ClpS, the ATP-dependent Clp protease adaptor, is a small protein that helps bacteria select other proteins for degradation. The target here is ClpS from a Bacteroidota bacterium, and the site is a patch where two loops lie alongside neighboring strands and helices. The binder is a nanobody of 117 residues.

Target sequence: MNADYINNPKMDEASSKRGGLNKFLILHNDDFHTFDYVVDALVEVCNHDSAQAEQCAYIAHYKGKCDIKKGRFDKLNVMKQELLEKELIVTIE

Starting nanobody: DVQLVESGGGVVQPGGSLRLSCVASGYSISNSLMGWYRQAPGKEREKVAHITTKGTTNYADSAKGRFTISRDESKNTVYLQMNSLRPEDTAAYYCRAHDLLTADAYWGQGTLVTVSS

The predicted pose of the binder on its target:
């Protein structure tokens, strides 16, 4: 696992221990969408501020993928479905 | 194993039409963004069109108004209808599947389109 792909908001170890098995919502780079489209989608669906969304889009573009949210599966799955409706490629890992 | 096999390429005169087909095997296209890409000699591969699982389409500027992408899930096939072909459309055309749920991507081997002037 590569910590360089983890983005804000930051996780702490106490959160991991209390939450049980936490999952990550992962944005994957695609050839279809502009930088601004991706940024707007992250702001709208994941409640990122503009700087956070821009950093995630940048990391996905240059590193191939970016962790965009951490949480329990059912919460992340709602976000995943909303991003899939926008034709973005997202997985939960 | 997953395979995407393109067909329908050939030699055509300017102003002519071709329909490309991309048949998937070992994989259902139902969860994939499907796209057509092309690569002319000495150039980078470029997107021509894509179609989502819901049928929403997007086209490169060079293809708008002339090309139509479509999908037929009952045949596990994606099409590219190319009309009003020009010499600059000469390229190898590749089908791509990108699974929305797994993020896996698959490429076909390509089919050659030559538009002779």
């Amino acid at each position: 696992m590569n910590a360089d792909y983890i983005n804000n908001p930051k996780m702490d170890e106490a959160s991991s221990k209390r939450g049980g098995l936490n999952k990550f919502l992962i944005l994957h780079n695609d050839d279809f969408h502009t930088f601004d489209y991706v940024v707007d989608a992250l702001v709208e669906v994941c409640n990122h501020d503009s700087a956070q969304a821009e950093q995630c889009a940048y990391i996905a573009h240059y590193k191939g993928k970016c962790d965009i949210k951490k949480g329990r599966f059912d919460k992340l799955n709602v976000m995943k479905q909303e991003l899939l409706e926008k034709e973005l490629i997202v997985t939960i890992e | 194993d997953v395979q995407l096999v393109e067909s329908g390429g050939g030699v055509v005169q300017p102003g002519g039409s071709l329909r490309l087909s991309c048949v998937a095997s070992g994989y259902s296209i139902s969860n994939s963004l499907m796209g057509w890409y092309r690569q002319a000699p000495g150039k980078e591969r470029e997107k021509v069109a894509h179609i989502t699982t819901k049928g929403t389409t997007n086209y490169a500027d060079s293809a708008k108004g002339r090309f139509t992408i479509s999908r037929d899930e009952s045949k596990n096939t994606v099409y590219l209808q190319m009309n009003s072909l020009r010499p600059e459309d000469t390229a190898a055309y590749y089908c791509r599947a990108h699974d929305l749920l797994t993020a896996d991507a698959y490429w076909g081997q390509g089919t050659l389109v030559t538009v002779s002037s």

Residues are numbered sequentially along each chain, not by an antibody scheme. On the target, one loop runs from N29 to H33, just after strand residue H28. The other, E87 and L88, links a helix bearing K80, L84 and E85 to a strand bearing I89, V90 and T91.

Every structure and binding outcome here is computed, not measured. Each trial makes one or more substitutions in the best design so far, called the incumbent.

## Trial 1: L33P

The nanobody's L33 lies in CDR1, the first of its three binding loops. The starting design cannot be placed reliably on ClpS, so this leucine's contacts are unknown. Is L33P a predicted improvement?

No, it's a step backward, and the starting design stays. The variant cannot be placed either, so no contacts explain the result.

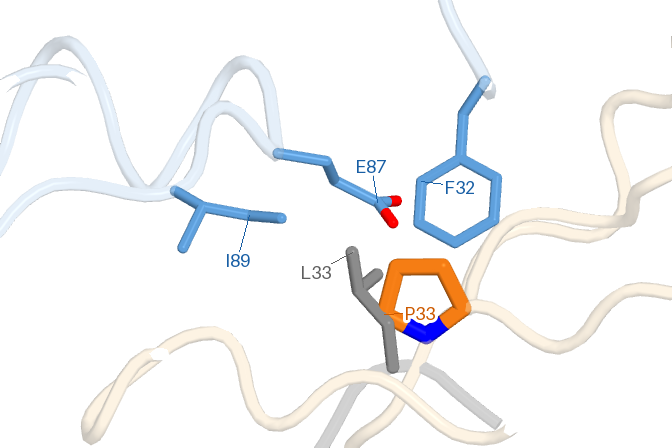
L33P near target F32, E87 and I89, with the old side chain in gray, the new one in orange and target residues in blue. Only one of the repeated predictions is pictured each time, with dashes for its possible hydrogen bonds; the discussion ignores those that don't recur across predictions.

## Trial 2: T56A

T56, in the nanobody's CDR2, likewise has no known partners. Does T56A retain less predicted affinity than the incumbent?

Yes, it retains less, so threonine stays. Alanine gives up a hydroxyl and a methyl group, but without a dependable model of either complex, the cause remains open.

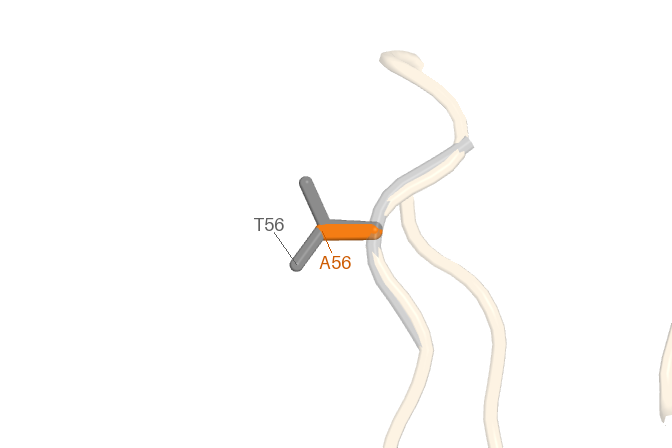
T56A, with the old binder laid onto the new pose and no target residue close enough to draw.

## Trial 3: L101S

This substitution trades a greasy CDR3 leucine, its contacts also unknown, for a small polar serine. What's the predicted binding outcome of L101S?

An improvement, and the variant becomes the incumbent. The nanobody now settles into a defined position, where S101 rests against target L84 and its backbone hydrogen bonds to target K80. Since that bond uses the main chain, a smaller side chain may help by letting the loop approach the helix.

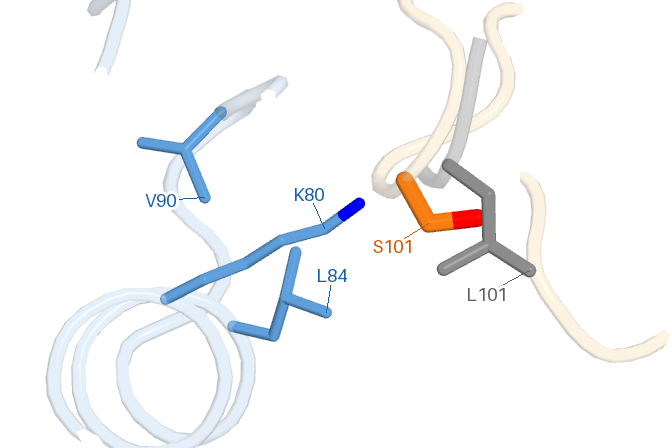
L101S beside target K80, L84 and V90.

## Trial 4: A103D

Further along CDR3, A103 sits against target H28. Is A103D expected to bind better than the incumbent?

No, it's a large step backward, and the binding arrangement becomes uncertain. Aspartate might seem a natural partner for histidine, but a spot that suits a methyl group may lack the room or the water that a carboxylate needs.

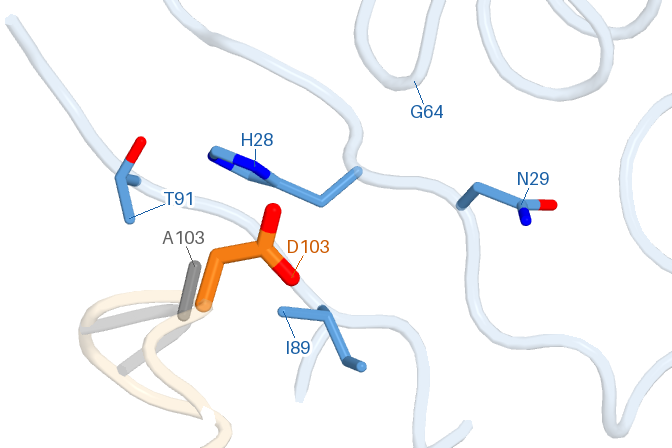
A103D laid onto the earlier design's pose, near target H28, N29, I89 and T91.

## Trial 5: T53N

In CDR2, T53 hydrogen bonds to target E87. Asparagine can also donate hydrogen bonds. Does T53N lower the predicted affinity?

Yes, it does, and the variant has no dependable placement. Asparagine holds its donor farther from the backbone, so it probably cannot reproduce the geometry of threonine's hydroxyl.

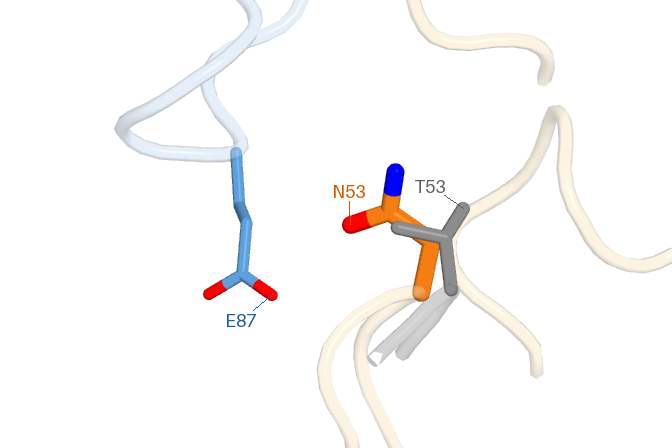
T53N next to target E87.

## Trial 6: L100V+S101E

In CDR3, L100 leans on target E87 and shares a main-chain hydrogen bond with target V90, while S101 meets target K80 and L84. What does L100V+S101E do to modelled binding?

It causes a large reduction, leaving no trustworthy contacts to inspect. Valine branches close to the backbone, and glutamate brings bulk and charge beside target L84. Either could disturb the loop, and this trial cannot separate them.

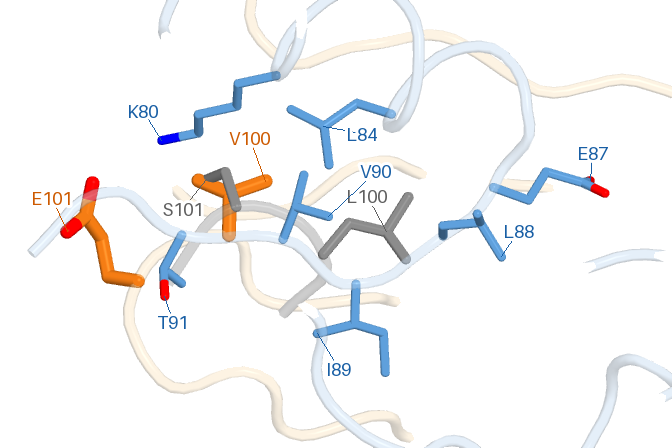
L100V+S101E among target residues including K80, L84, E87 and V90.

## Trial 7: L33G+T102D

In the incumbent, CDR1's L33 lies against target F32 and I89, while CDR3's T102 only grazes target T91. Is L33G+T102D an improvement in predicted binding?

No, it's far worse, and the model no longer settles on a complex. Glycine removes a hydrophobic side chain and aspartate adds a charge, but the pair alone does not tell us which matters.

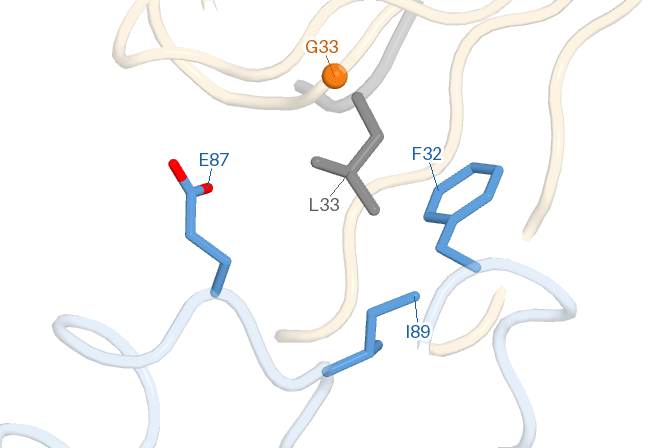
L33G laid onto the earlier design's pose, with target F32, E87 and I89.

## Trial 8: L100M

The nanobody's L100, which contacts target E87 and V90, now changes alone to another hydrophobic residue. Does L100M retain less computed affinity than the incumbent?

Yes, it retains less, and its position on ClpS is unclear. Hydrophobicity alone seems insufficient. Leucine's shape may steady the backbone pairing with target V90 better than flexible methionine does.

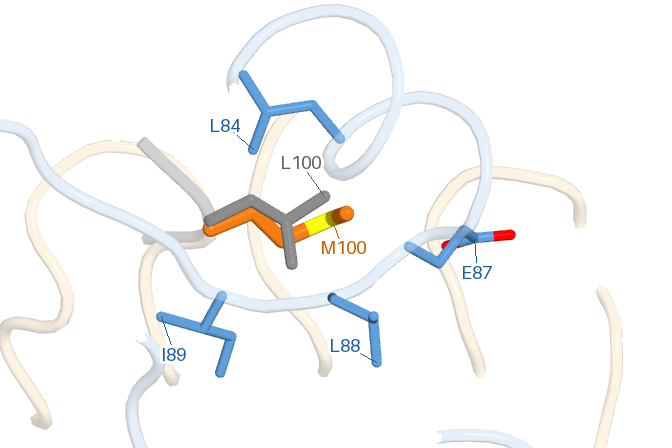
L100M near target L84, E87, L88 and I89.

## Trial 9: L33P with S101 in place

Proline comes up again, this time in a nanobody whose L33 is modelled against target F32 and I89. What's the predicted outcome of L33P here?

A reduction. P33 only brushes target E87 and loses both of leucine's contacts. Elsewhere, the nanobody's L100 gains contact with target I89, but its K54 loses a salt bridge to target E85 and a backbone hydrogen bond to target E87. Proline's constrained backbone may shift how the neighboring loops meet the target.

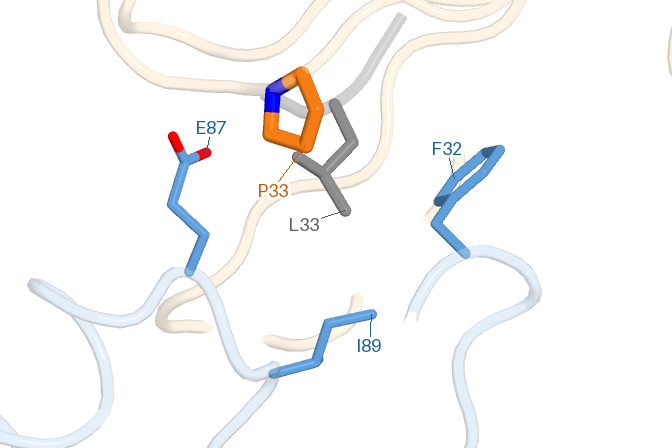
L33P beside target F32, E87 and I89.

## Trial 10: T53H

This substitution puts a ring in place of the CDR2 threonine that hydrogen bonds to target E87. Does T53H improve on the incumbent's predicted binding?

No, it's a step backward, with no reliable picture of the complex. Histidine and asparagine are both polar and both fall short, which suggests that this position needs a compact hydrogen bonding group.

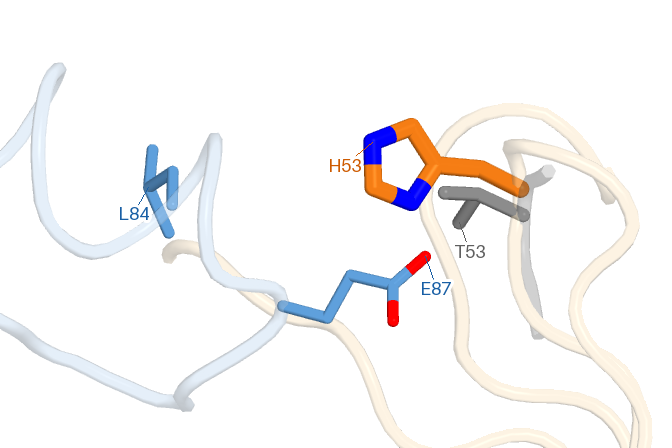
T53H near target L84 and E87.

## Trial 11: K54G

CDR2's K54 forms a salt bridge with target E85 and hydrogen bonds to that residue's backbone. It also lies along target E87 and bonds to it through its own backbone. Is K54G predicted to hold less affinity?

Yes, it holds less, and the nanobody's placement becomes doubtful. Glycine removes a positive charge facing two glutamates and loosens the backbone, and both effects plausibly contribute.

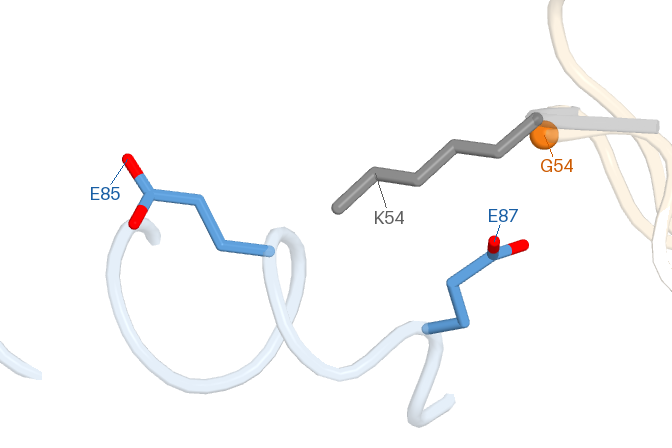
K54G facing target E85 and E87.

## Trial 12: T102D

CDR3's T102, with its glancing contact to target T91, now changes by itself. What's the computed binding outcome of T102D?

A large reduction, with no well-defined complex. So light a contact does not explain the loss, though the similar result for A103D suggests that this stretch tolerates aspartate poorly. T102D could also account for the outcome of L33G+T102D, leaving glycine's own effect unknown.

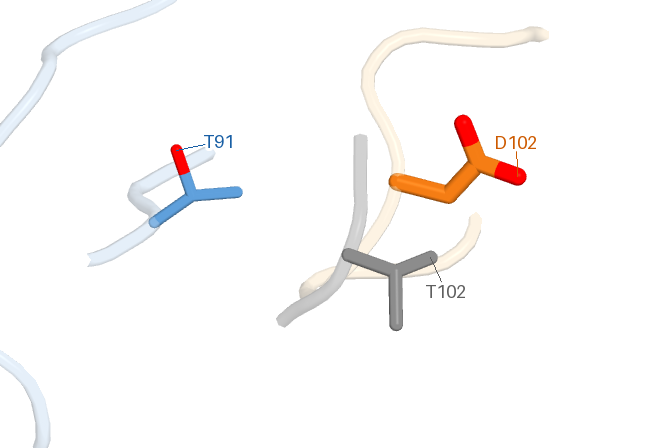
T102D next to target T91.

## Trial 13: L33I

Isoleucine rearranges the atoms of the nanobody's L33, which touches target F32 and I89. Is L33I a predicted improvement?

No, it's on par, and the incumbent keeps leucine. I33 holds on to target F32 but not I89, so a similar hydrophobic side chain appears to serve about equally well.

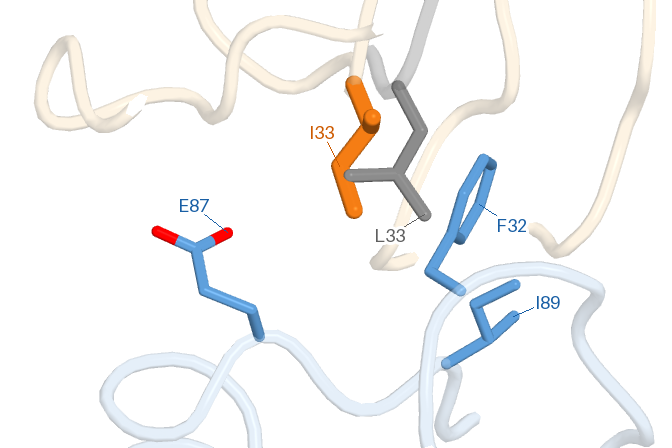
L33I with target F32, E87 and I89.

## Trial 14: L33H

The same CDR1 leucine, lying against target F32 and I89, now becomes a polar aromatic residue. Does L33H retain less predicted affinity than the incumbent?

No, it holds more, and L33H is carried forward with L101S. The nanobody's H33 contacts target E87 and I89 and hydrogen bonds to the backbone of E87, while its L100 gains contact with target I89. Histidine probably helps because it both fills space and offers a side-chain hydrogen bond, which leucine, isoleucine, proline and glycine cannot.

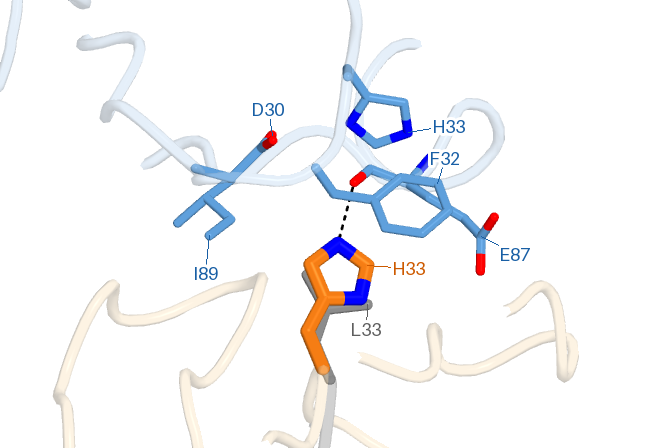
The nanobody's L33H among target D30, F32, H33, E87 and I89.

## Trial 15: H50V

At the start of CDR2, H50 rests against target D31. What happens to predicted binding with H50V?

It improves, and this variant becomes the incumbent. V50 contacts target F32 instead. A compact nonpolar side chain suits a phenyl ring, and it may make up for the F32 contact given up at nanobody position 33.

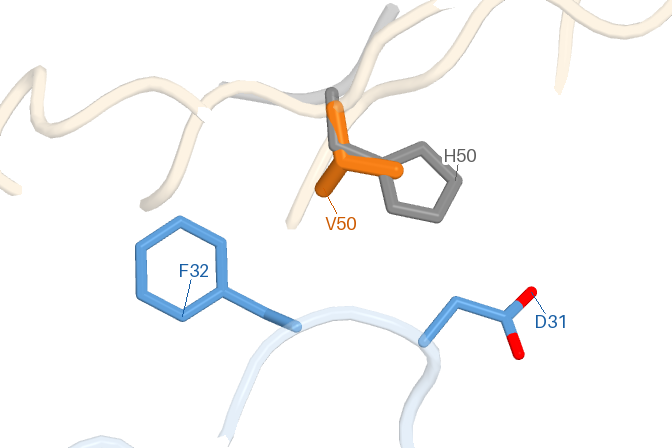
H50V beside target D31 and F32.

## Trial 16: T56R+D99E

CDR2's T56 touches target F32, and CDR3's D99 just reaches target I89. Is T56R+D99E expected to improve on the incumbent?

Yes, by a large margin, and both substitutions are kept. R56 preserves the contact with target F32, hydrogen bonds to target H33 and forms a salt bridge with target E87. E99 still only skims target I89. Arginine's reach across both target loops is an appealing explanation, but neither substitution is tested alone, so the gain belongs to the pair.

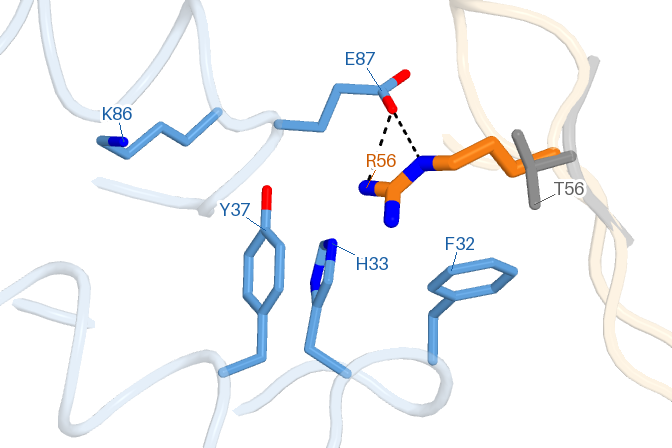
T56R with target F32, H33, Y37, K86 and E87.

## Trial 17: N58F

N58, in CDR2, also lies against target F32, and this substitution makes it aromatic. Does N58F give up any predicted affinity?

No, it retains about the same, and the incumbent stays. F58 still meets target F32, and the nanobody's H33 now does too. However, the nanobody's R56 loses contact with F32, its R96 loses a salt bridge to target D31, and its L100 parts from target I89. The gains and losses may simply cancel.

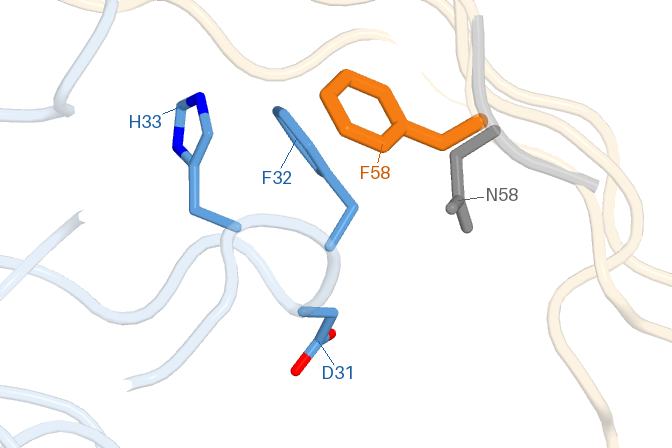
N58F near target D31, F32 and H33.

## The resulting design

The best design comes from trial 16 and carries L33H+H50V+T56R+D99E+L101S. It is predicted to bind far better than the start, and its interface is modelled with confidence.

Final nanobody: DVQLVESGGGVVQPGGSLRLSCVASGYSISNSHMGWYRQAPGKEREKVAVITTKGRTNYADSAKGRFTISRDESKNTVYLQMNSLRPEDTAAYYCRAHELSTADAYWGQGTLVTVSS

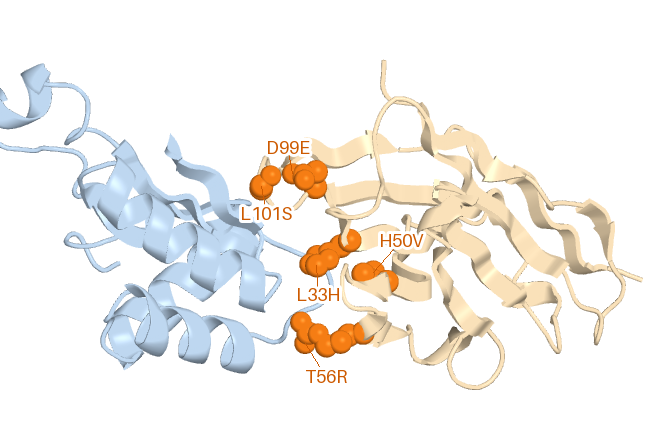
The whole final complex, with ClpS in pale blue, the nanobody in pale orange and side chains that differ from the start as orange spheres.

## What ClpS wants from a binder

The predictions favor hydrogen bond donors and positive charge around target E85 and E87. The nanobody supplies compact threonines at 52 and 53, lysine at 54, and a histidine at 33 that reaches the target's backbone. Arginine at 56, favored together with glutamate at 99, adds a salt bridge.

At the other loop, the models favor nonpolar contact with target F32, supplied by valine at binder position 50 alongside T52, R56 and N58. Target D31 takes polar partners: framework Y37 and K47 and CDR3's R96, none of them varied here.

In CDR3, the preference is for leucine at 100, whose backbone pairs with target V90, then small uncharged residues: serine at 101, threonine at 102 and alanine at 103. The predictions argue most strongly against aspartate at binder position 102 or 103 and against L100V+S101E. They also disfavor proline at 33, longer polar side chains at 53, glycine at 54, methionine at 100 and, at least in the starting design, alanine at 56.